# Mutating a minibinder against dienelactone hydrolase

The target is dienelactone hydrolase from Eurotiomycetidae.

Target sequence: MAGVSKACCSIPPVVSKGYEAKGEYKTIGGLKTYVTGPADATRAILIIYDIFGFFPQTLQGADILATADKDQKYRVYMPDLFEGEPADISWYPPTTAEHKQKLGNFFQTKAAPPGHLAKFPGILADANKEASSGSGFASWGILGFCWGGKVANLALGKDTAFKAGAQAHPAMLDPEDAKNVTVPIALLASKDEDPAAVKGYEANLKVAKHVDTYPTQIHGWMAARANLEDPEVKKEYERGYHAVLDFFHQHL

Starting binder sequence: RRKKGLSDEQMDYYEMYMVMVFDYYIVEGRLDELDELFNKFVEATGNKEIARDILDMNLELARKQ

The two are predicted to dock like this:
Amino acid sequence: MAGVSKACCSIPPVVSKGYEAKGEYKTIGGLKTYVTGPADATRAILIIYDIFGFFPQTLQGADILATADKDQKYRVYMPDLFEGEPADISWYPPTTAEHKQKLGNFFQTKAAPPGHLAKFPGILADANKEASSGSGFASWGILGFCWGGKVANLALGKDTAFKAGAQAHPAMLDPEDAKNVTVPIALLASKDEDPAAVKGYEANLKVAKHVDTYPTQIHGWMAARANLEDPEVKKEYERGYHAVLDFFHQHL
Amino acid sequence: RRKKGLSDEQMDYYEMYMVMVFDYYIVEGRLDELDELFNKFVEATGNKEIARDILDMNLELARKQ
Repeated sequence: MAGVSKACCSIPPVVSKGYEAKGEYKTIGGLKTYVTGPADATRAILIIYDIFGFFPQTLQGADILATADKDQKYRVYMPDLFEGEPADISWYPPTTAEHKQKLGNFFQTKAAPPGHLAKFPGILADANKEASSGSGFASWGILGFCWGGKVANLALGKDTAFKAGAQAHPAMLDPEDAKNVTVPIALLASKDEDPAAVKGYEANLKVAKHVDTYPTQIHGWMAARANLEDPEVKKEYERGYHAVLDFFHQHL
Repeated sequence: RRKKGLSDEQMDYYEMYMVMVFDYYIVEGRLDELDELFNKFVEATGNKEIARDILDMNLELARKQ
């Protein structure tokens, strides 16, 4: 049974090009927020996007998370933490001094994780008002991509509002951060994250965990940089979301 | 002890990663850890000049804030 996916989760056909997002944008916690999933879902997922913001591959991922589990649907919230000013995808890879400087300035000003973490109480309180029960969602998960993985990790410490978390191709992975995680966590690494950091992070976790490496995939294969026209990338994108859904099914 | 050589794609990622992580440590005031972090990046990439250029850039950006 270990390593075999439950029948609860079946990834729908992934659209390679021209994806039309199924959710809507609304103001949650004062931020433009992509919201998807059934209005009567009793559980919710907060998604922290990568530095490129609302990309079709990331929105498709949110839609998959909301409904691909047949037995456990989610209301999914992806707030626009960068408020319309994400990094430009053309800056990556930063092969020129100009692109390095643009990214450096972006990280220094827009992407400082503690400032974004401070927004979460307002976002969760506002989102909970939408729960059909009238008393908030029964549980919250958090999934972060790249930079969002670091933000998610920091949100999973003492007194966390989340019951479980996941990181896909996380940036700034620090084995010491694992010591502070207090709830179940999944880590889906690409070939690009430092294997020693992944191994050290896993060794330091004191909670239930799922840690796996996707050796054919680049940093970004589940979000903005996913090349879904490549059949191998599409397959591994699906496999990544399946793993996250299995994990959340178990722990949320 | 030495890591295998990086592909061009892995090096492209490491350049972005260095920009991001040096900034994180500077913004968080973890300046006393920068030398160790720098040495780890040089070990991982084999490229001291790129790591130095990126660190110097990040420090200059922080001074302008």

Every structure and outcome below is a computed prediction, and none has been checked by experiment.

## 1. M16F

The starting binder is the first baseline. Its M16, on helix 1, touches target Y92, P94 and F107. With phenylalanine here, predicted affinity increases, and M16F is carried forward.

The ring keeps those partners and adds target I51 and L103, so it probably fills this hydrophobic pocket more completely. Elsewhere, the backbone of binder A62 gains a hydrogen bond to target Q108, while binder V21 loses its packing against target M172.

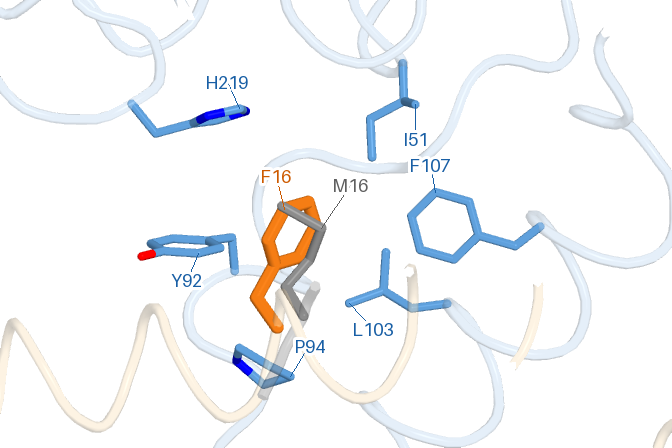
M16F, with the old side chain in gray, the new one in orange, and target residues including I51, Y92, P94, L103 and F107 in blue. Dashes in these pictures mark polar contacts in a single prediction; the text follows the consensus of the predictions, so the two can differ.

## 2. R30K and M57F

Binder R30, in a loop, forms a salt bridge with target D174, and M57 on helix 3 lies against target K100 and Q101. This mutant ranks far worse, so the baseline stays.

K30 has no lasting contact despite keeping the positive charge, and F57 retains only target Q101. Losing either the salt bridge or the K100 contact could be responsible.

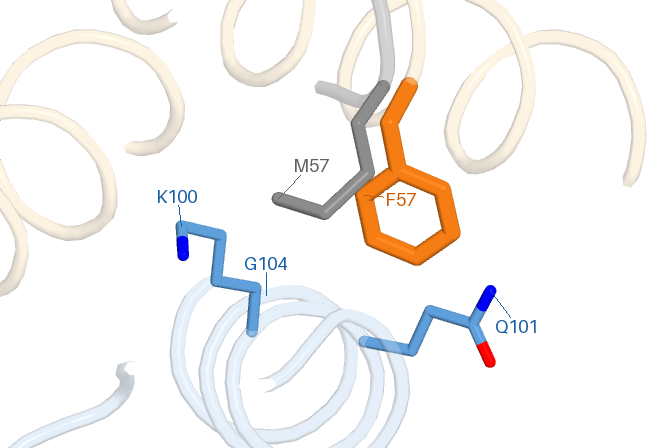
M57F beside target K100, Q101 and G104.

## 3. D12F

D12 on the binder's helix 1 rests against target P93. Predicted affinity decreases sharply with phenylalanine in its place.

F12 touches target P93 and T95, and binder V21 regains target M172, so the contacts don't explain the drop. One possibility is that a small charged group suits this site better than a large hydrophobic ring.

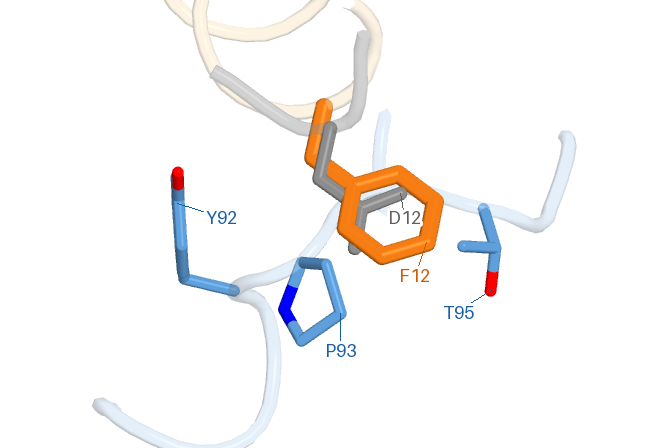
D12F with target Y92, P93 and T95.

## 4. M20V and L61F

Binder M20 on helix 1 contacts target F107, A171 and M172, while L61 on helix 3 sits against target G104 and N105. The pair ranks far below the baseline and is dropped.

V20 no longer reaches target A171, and F61 trades target G104 for Q108. Binder D23 picks up G104, but binder F16 loses target I51 and binder V19 loses target F107. A shorter side chain on one helix and a bulkier one on the other may unsettle the hydrophobic face.

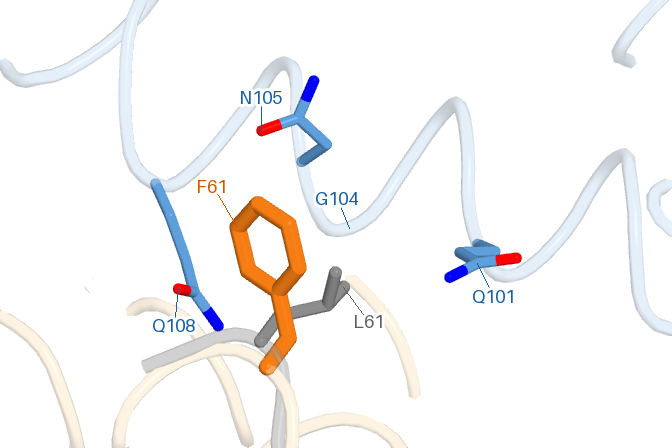
L61F near target Q101, G104, N105 and Q108.

## 5. D12R and A62L

In the baseline, D12 touches target P93, and A62 on helix 3 hydrogen bonds through its backbone to target Q108. Together the mutations cause a large decrease in predicted affinity.

R12 contacts target P93 and T95, while L62 only grazes Q108. Binder V21 and D23 gain contacts with target M172 and G104, respectively. The lost hydrogen bond may matter, as may removing the aspartate, which is also replaced in D12F.

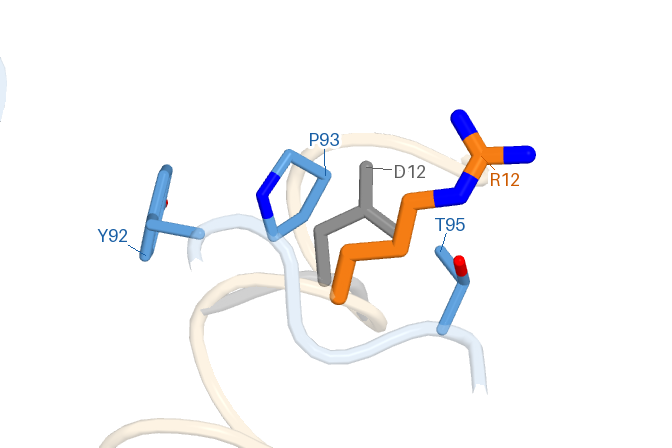
D12R alongside target Y92, P93 and T95.

## 6. Y24N and I54D

Binder Y24 on helix 1 lies against target K150 and M172 and hydrogen bonds to that lysine. I54 on helix 3 touches target K100. The mutant ranks far worse and is set aside.

It cannot be placed reliably on the target, so its contacts are unknown. Both mutations swap substantial nonpolar surface for a short polar group, which plausibly weakens two separate parts of the interface.

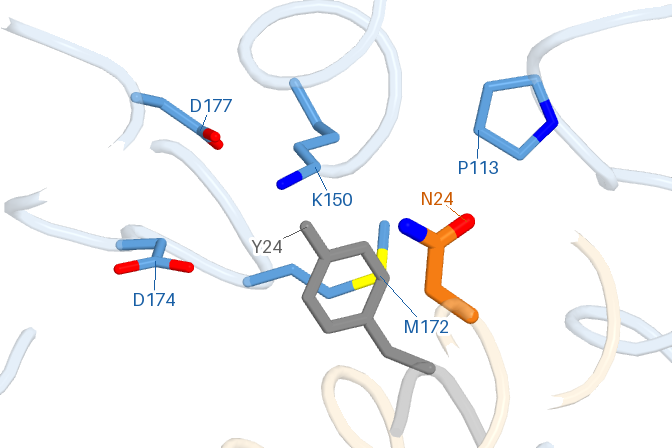
Y24N with nearby target residues, including P113, K150 and M172.

## 7. N58L

N58, on the binder's helix 3, makes only glancing contact with target G104 and Q108. Leucine leaves predicted affinity essentially unchanged, and the baseline keeps N58.

L58 settles against target G104 and has a backbone hydrogen bond with Q108, and binder D23 also reaches G104. These additions seem to be worth little, or to be offset by costs the contacts don't reveal.

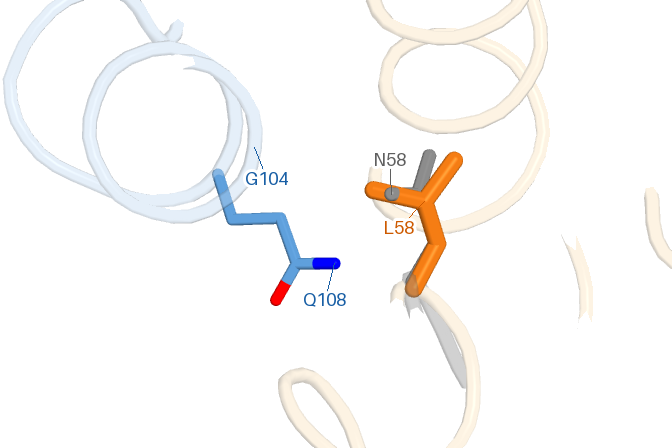
N58L next to target G104 and Q108.

## 8. Y13S and V27A

Both binder positions are on helix 1, where Y13 leans on target D192 and H219, and V27 on target Q108. Shrinking them decreases predicted affinity steeply.

The model gives no trustworthy binding arrangement. The smaller side chains probably give up packing toward both ends of the helix, though the cost cannot be divided between them.

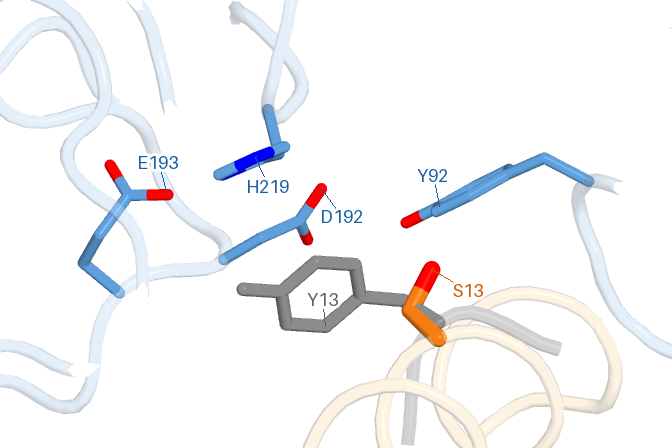
Y13S with target Y92, D192, E193 and H219.

## 9. D12M and L61S

These mutations replace binder D12, which contacts target P93, and binder L61, which covers target G104 and N105. The result ranks much worse than the baseline.

Where this mutant sits on the target is uncertain. Serine offers little of leucine's packing surface, and that may compound the cost of replacing D12.

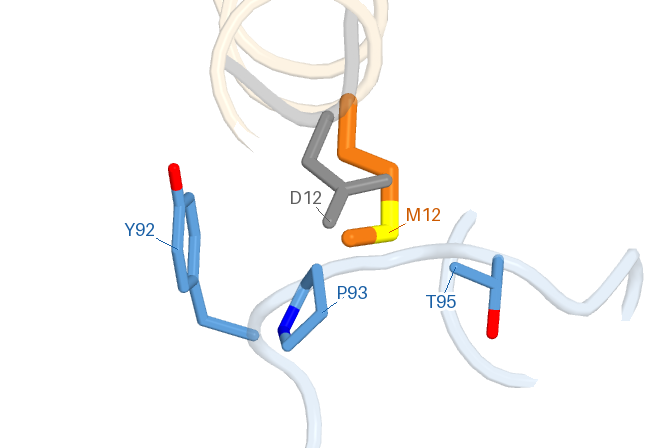
D12M, overlaid on the baseline's pose, beside target Y92, P93 and T95.

## 10. L61Y

Here binder L61, the neighbor of target G104 and N105, changes on its own. A large decrease in predicted affinity follows, and leucine stays.

Y61 touches target N105 and Q108 but leaves G104, which binder D23 now contacts. F61 shows the same shift in mutant 4. Glycine lets a partner come very close to the target helix, and a rigid aromatic ring at 61 may be too bulky for that fit.

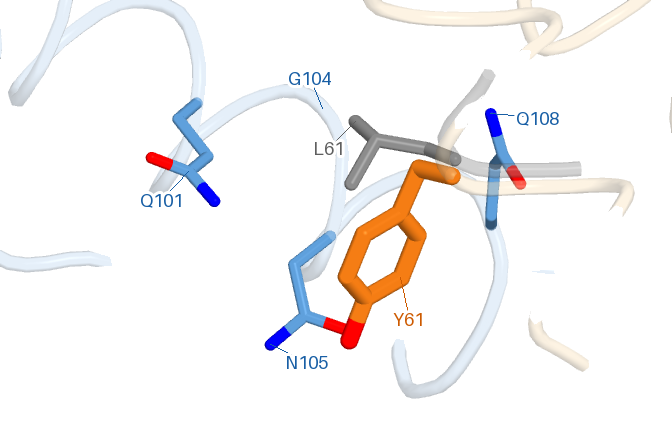
L61Y facing target Q101, G104, N105 and Q108.

## 11. M20I and Y24V

Binder M20 spans target F107, A171 and M172, while binder Y24 touches M172 and hydrogen bonds to target K150. With both replaced by beta-branched residues, the design ranks far worse.

I20 keeps target F107 and M172 but misses A171, just as V20 does. V24 loses K150 and only brushes M172, and binder V19 loses target F107. Both positions likely need more reach than these side chains offer.

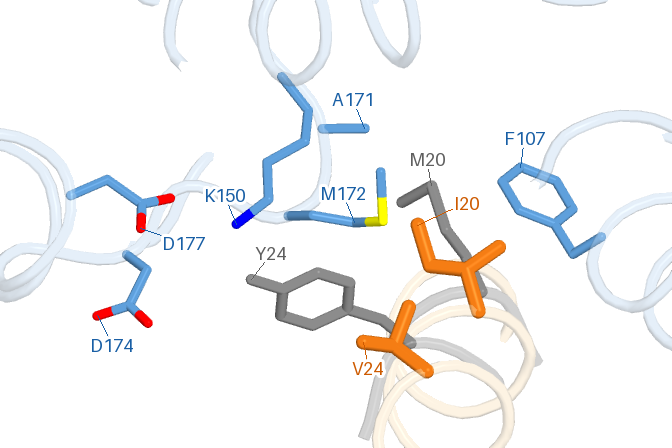
M20I and Y24V among target residues including F107, K150, A171 and M172.

## 12. D12L and F16I

Binder D12 sits on target P93, and binder F16 occupies the pocket of target I51, Y92, P94, L103 and F107. Predicted affinity decreases greatly for this pair, so neither mutation is kept.

No dependable bound structure emerges. Isoleucine probably cannot fill the pocket as the ring does, but the change at 12 could also account for the loss.

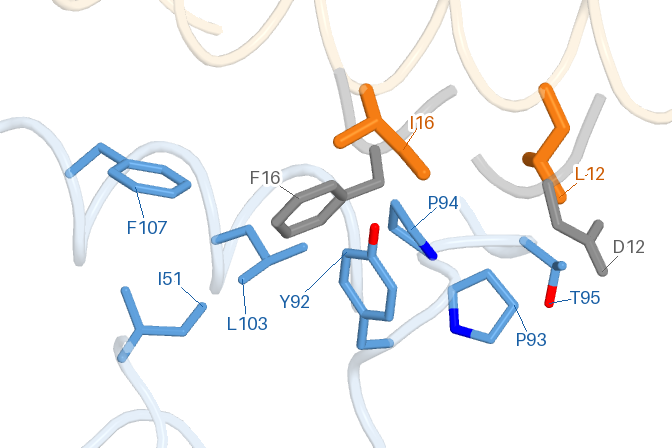
F16I and D12L with target residues including I51, Y92, P93, P94 and F107.

## 13. Y24E

This single mutation replaces the binder tyrosine that hydrogen bonds to target K150 and rests against K150 and M172. The mutant ranks worse, and Y24 remains.

E24 forms a salt bridge with target K150 and still touches M172. The charge pair apparently does not make up for the ring's packing along the lysine, perhaps because charged groups must shed water to meet.

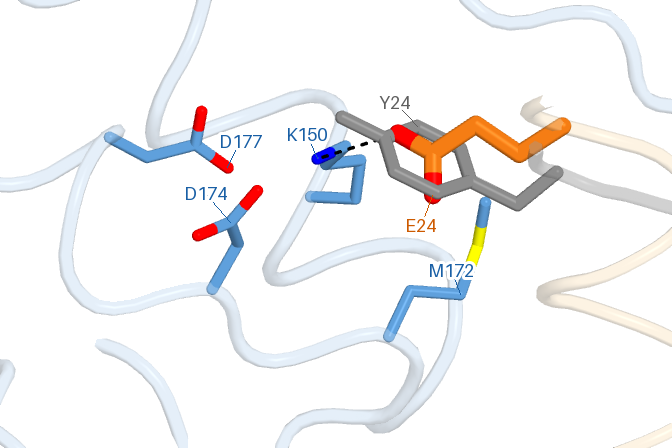
Y24E near target K150, M172, D174 and D177.

## 14. D12N and I54W

The binder's D12 contacts target P93, and its I54 contacts target K100. Against the baseline, this combination ranks far worse.

Its placement is too uncertain to assign contacts. Asparagine is close to aspartate in size, so the charge at 12 may matter, but a bulky tryptophan at 54 is an equally plausible cause.

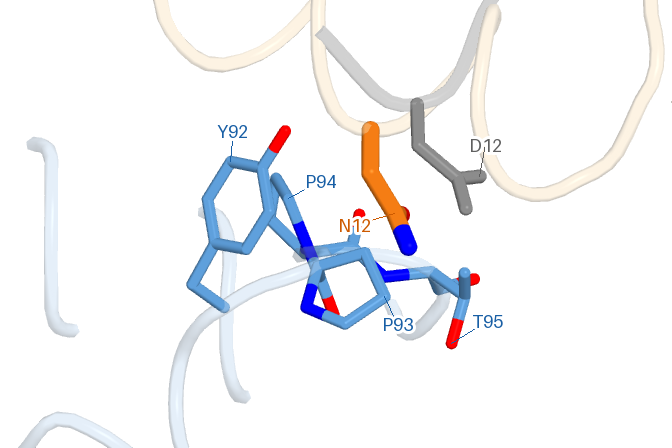
D12N, superimposed on the baseline's pose, with target Y92, P93, P94 and T95.

## 15. M57Q and L61N

On the binder's helix 3, M57 meets target K100 and Q101, and L61 meets target G104 and N105. Turning both into amides decreases predicted affinity by a wide margin.

Q57 keeps only target Q101, and N61 exchanges its packing for a hydrogen bond to the Q101 backbone. Binder Q65 adds a hydrogen bond to target N105. Such bonds compete with water and probably repay little of the lost nonpolar contact.

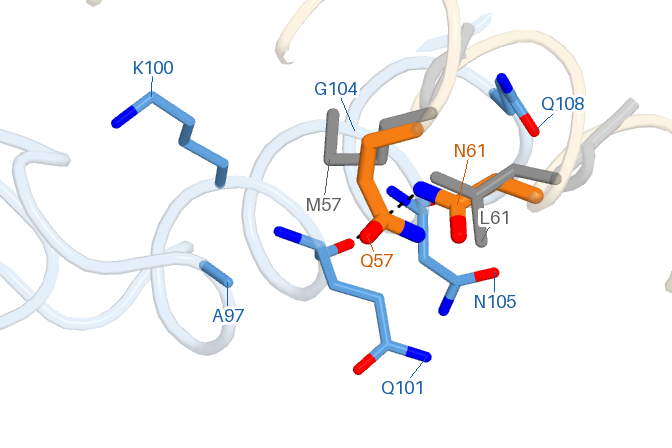
L61N and M57Q along target residues including K100, Q101, G104 and N105.

## 16. D23A and L61I

Binder D23 on helix 1 touches target F107 and Q108 and hydrogen bonds to the Q108 backbone. Binder L61 lies on target G104 and N105. This mutant ranks better and becomes the baseline, with M16F retained.

A23 keeps both packing partners without the hydrogen bond. I61 holds target G104 and N105 and adds Q101 and Q108, while binder N58 gains a hydrogen bond to Q108. Alanine may avoid burying a charge beside target F107, and isoleucine may fit the target helix more closely. Neither mutation is tested alone, so the gain belongs to the pair.

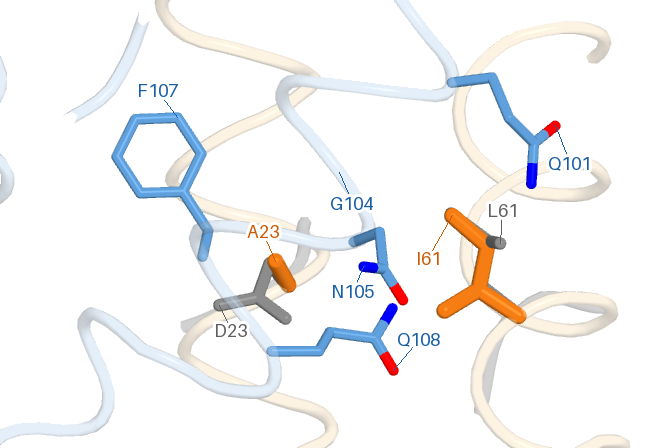
L61I and D23A with target Q101, G104, N105, F107 and Q108.

## 17. V21M

V21 on the binder's helix 1 hardly reaches target M172. With methionine, the mutant ranks about level with the baseline, and valine is kept.

M21 does make contact with target M172, but binder Y17 loses that same partner and binder V19 loses target F107. The gain and the losses may simply cancel.

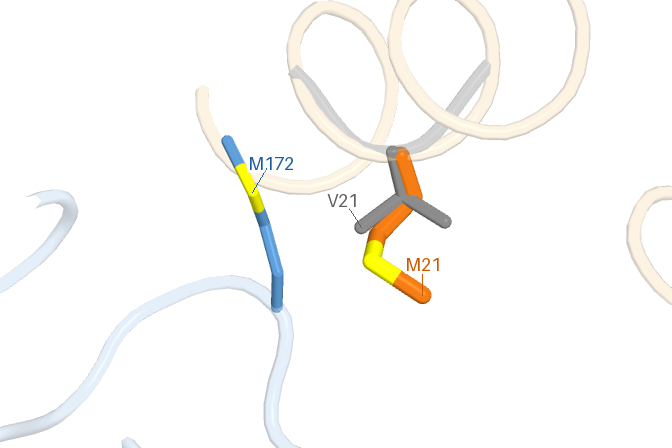
V21M beside target M172.

## The final design

The best design overall is mutant 16, which carries M16F, D23A and L61I. It ranks far better than the starting binder, and its interface is predicted with confidence.

Final binder sequence: RRKKGLSDEQMDYYEFYMVMVFAYYIVEGRLDELDELFNKFVEATGNKEIARDILDMNLEIARKQ

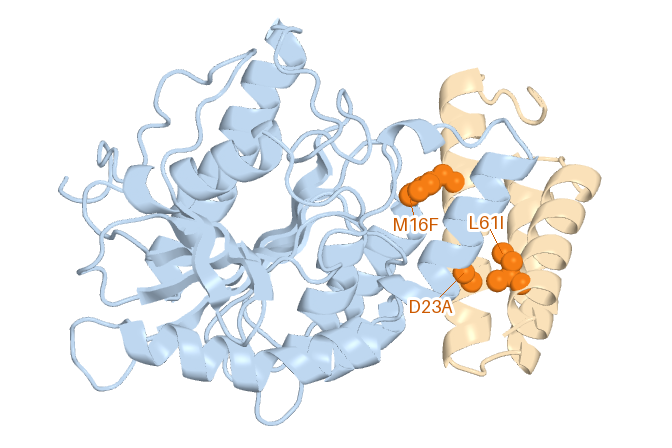
The whole final complex, with the target in pale blue, the binder in pale orange, and the side chains from M16F, D23A and L61I as orange spheres.

## What this target wants from a binder

The predictions favor a hydrophobic face on the binder's helix 1. The clearest preference is phenylalanine at 16, in the pocket of target I51, Y92, P94, L103 and F107. At 24, tyrosine is preferred to glutamate against target K150 and M172. Paired mutations suggest, less firmly, a long methionine at 20 to reach target A171, a small alanine at 23, and tyrosine at 13 against target D192 and H219.

On helix 3, they favor nonpolar, nonaromatic side chains, with binder I54, M57 and I61 lying along the target helix from K100 to Q108. Every mutant with an aromatic or small polar residue at 61 ranks far worse, though only tyrosine is tested alone.

Around this core, the predictions favor keeping binder D12 by target P93 and, tentatively, binder R30 paired with target D174. They argue against shortening the main packing residues or trading their nonpolar surface for polar bonds. Extra contacts at binder positions 21 and 58 bring no clear predicted benefit.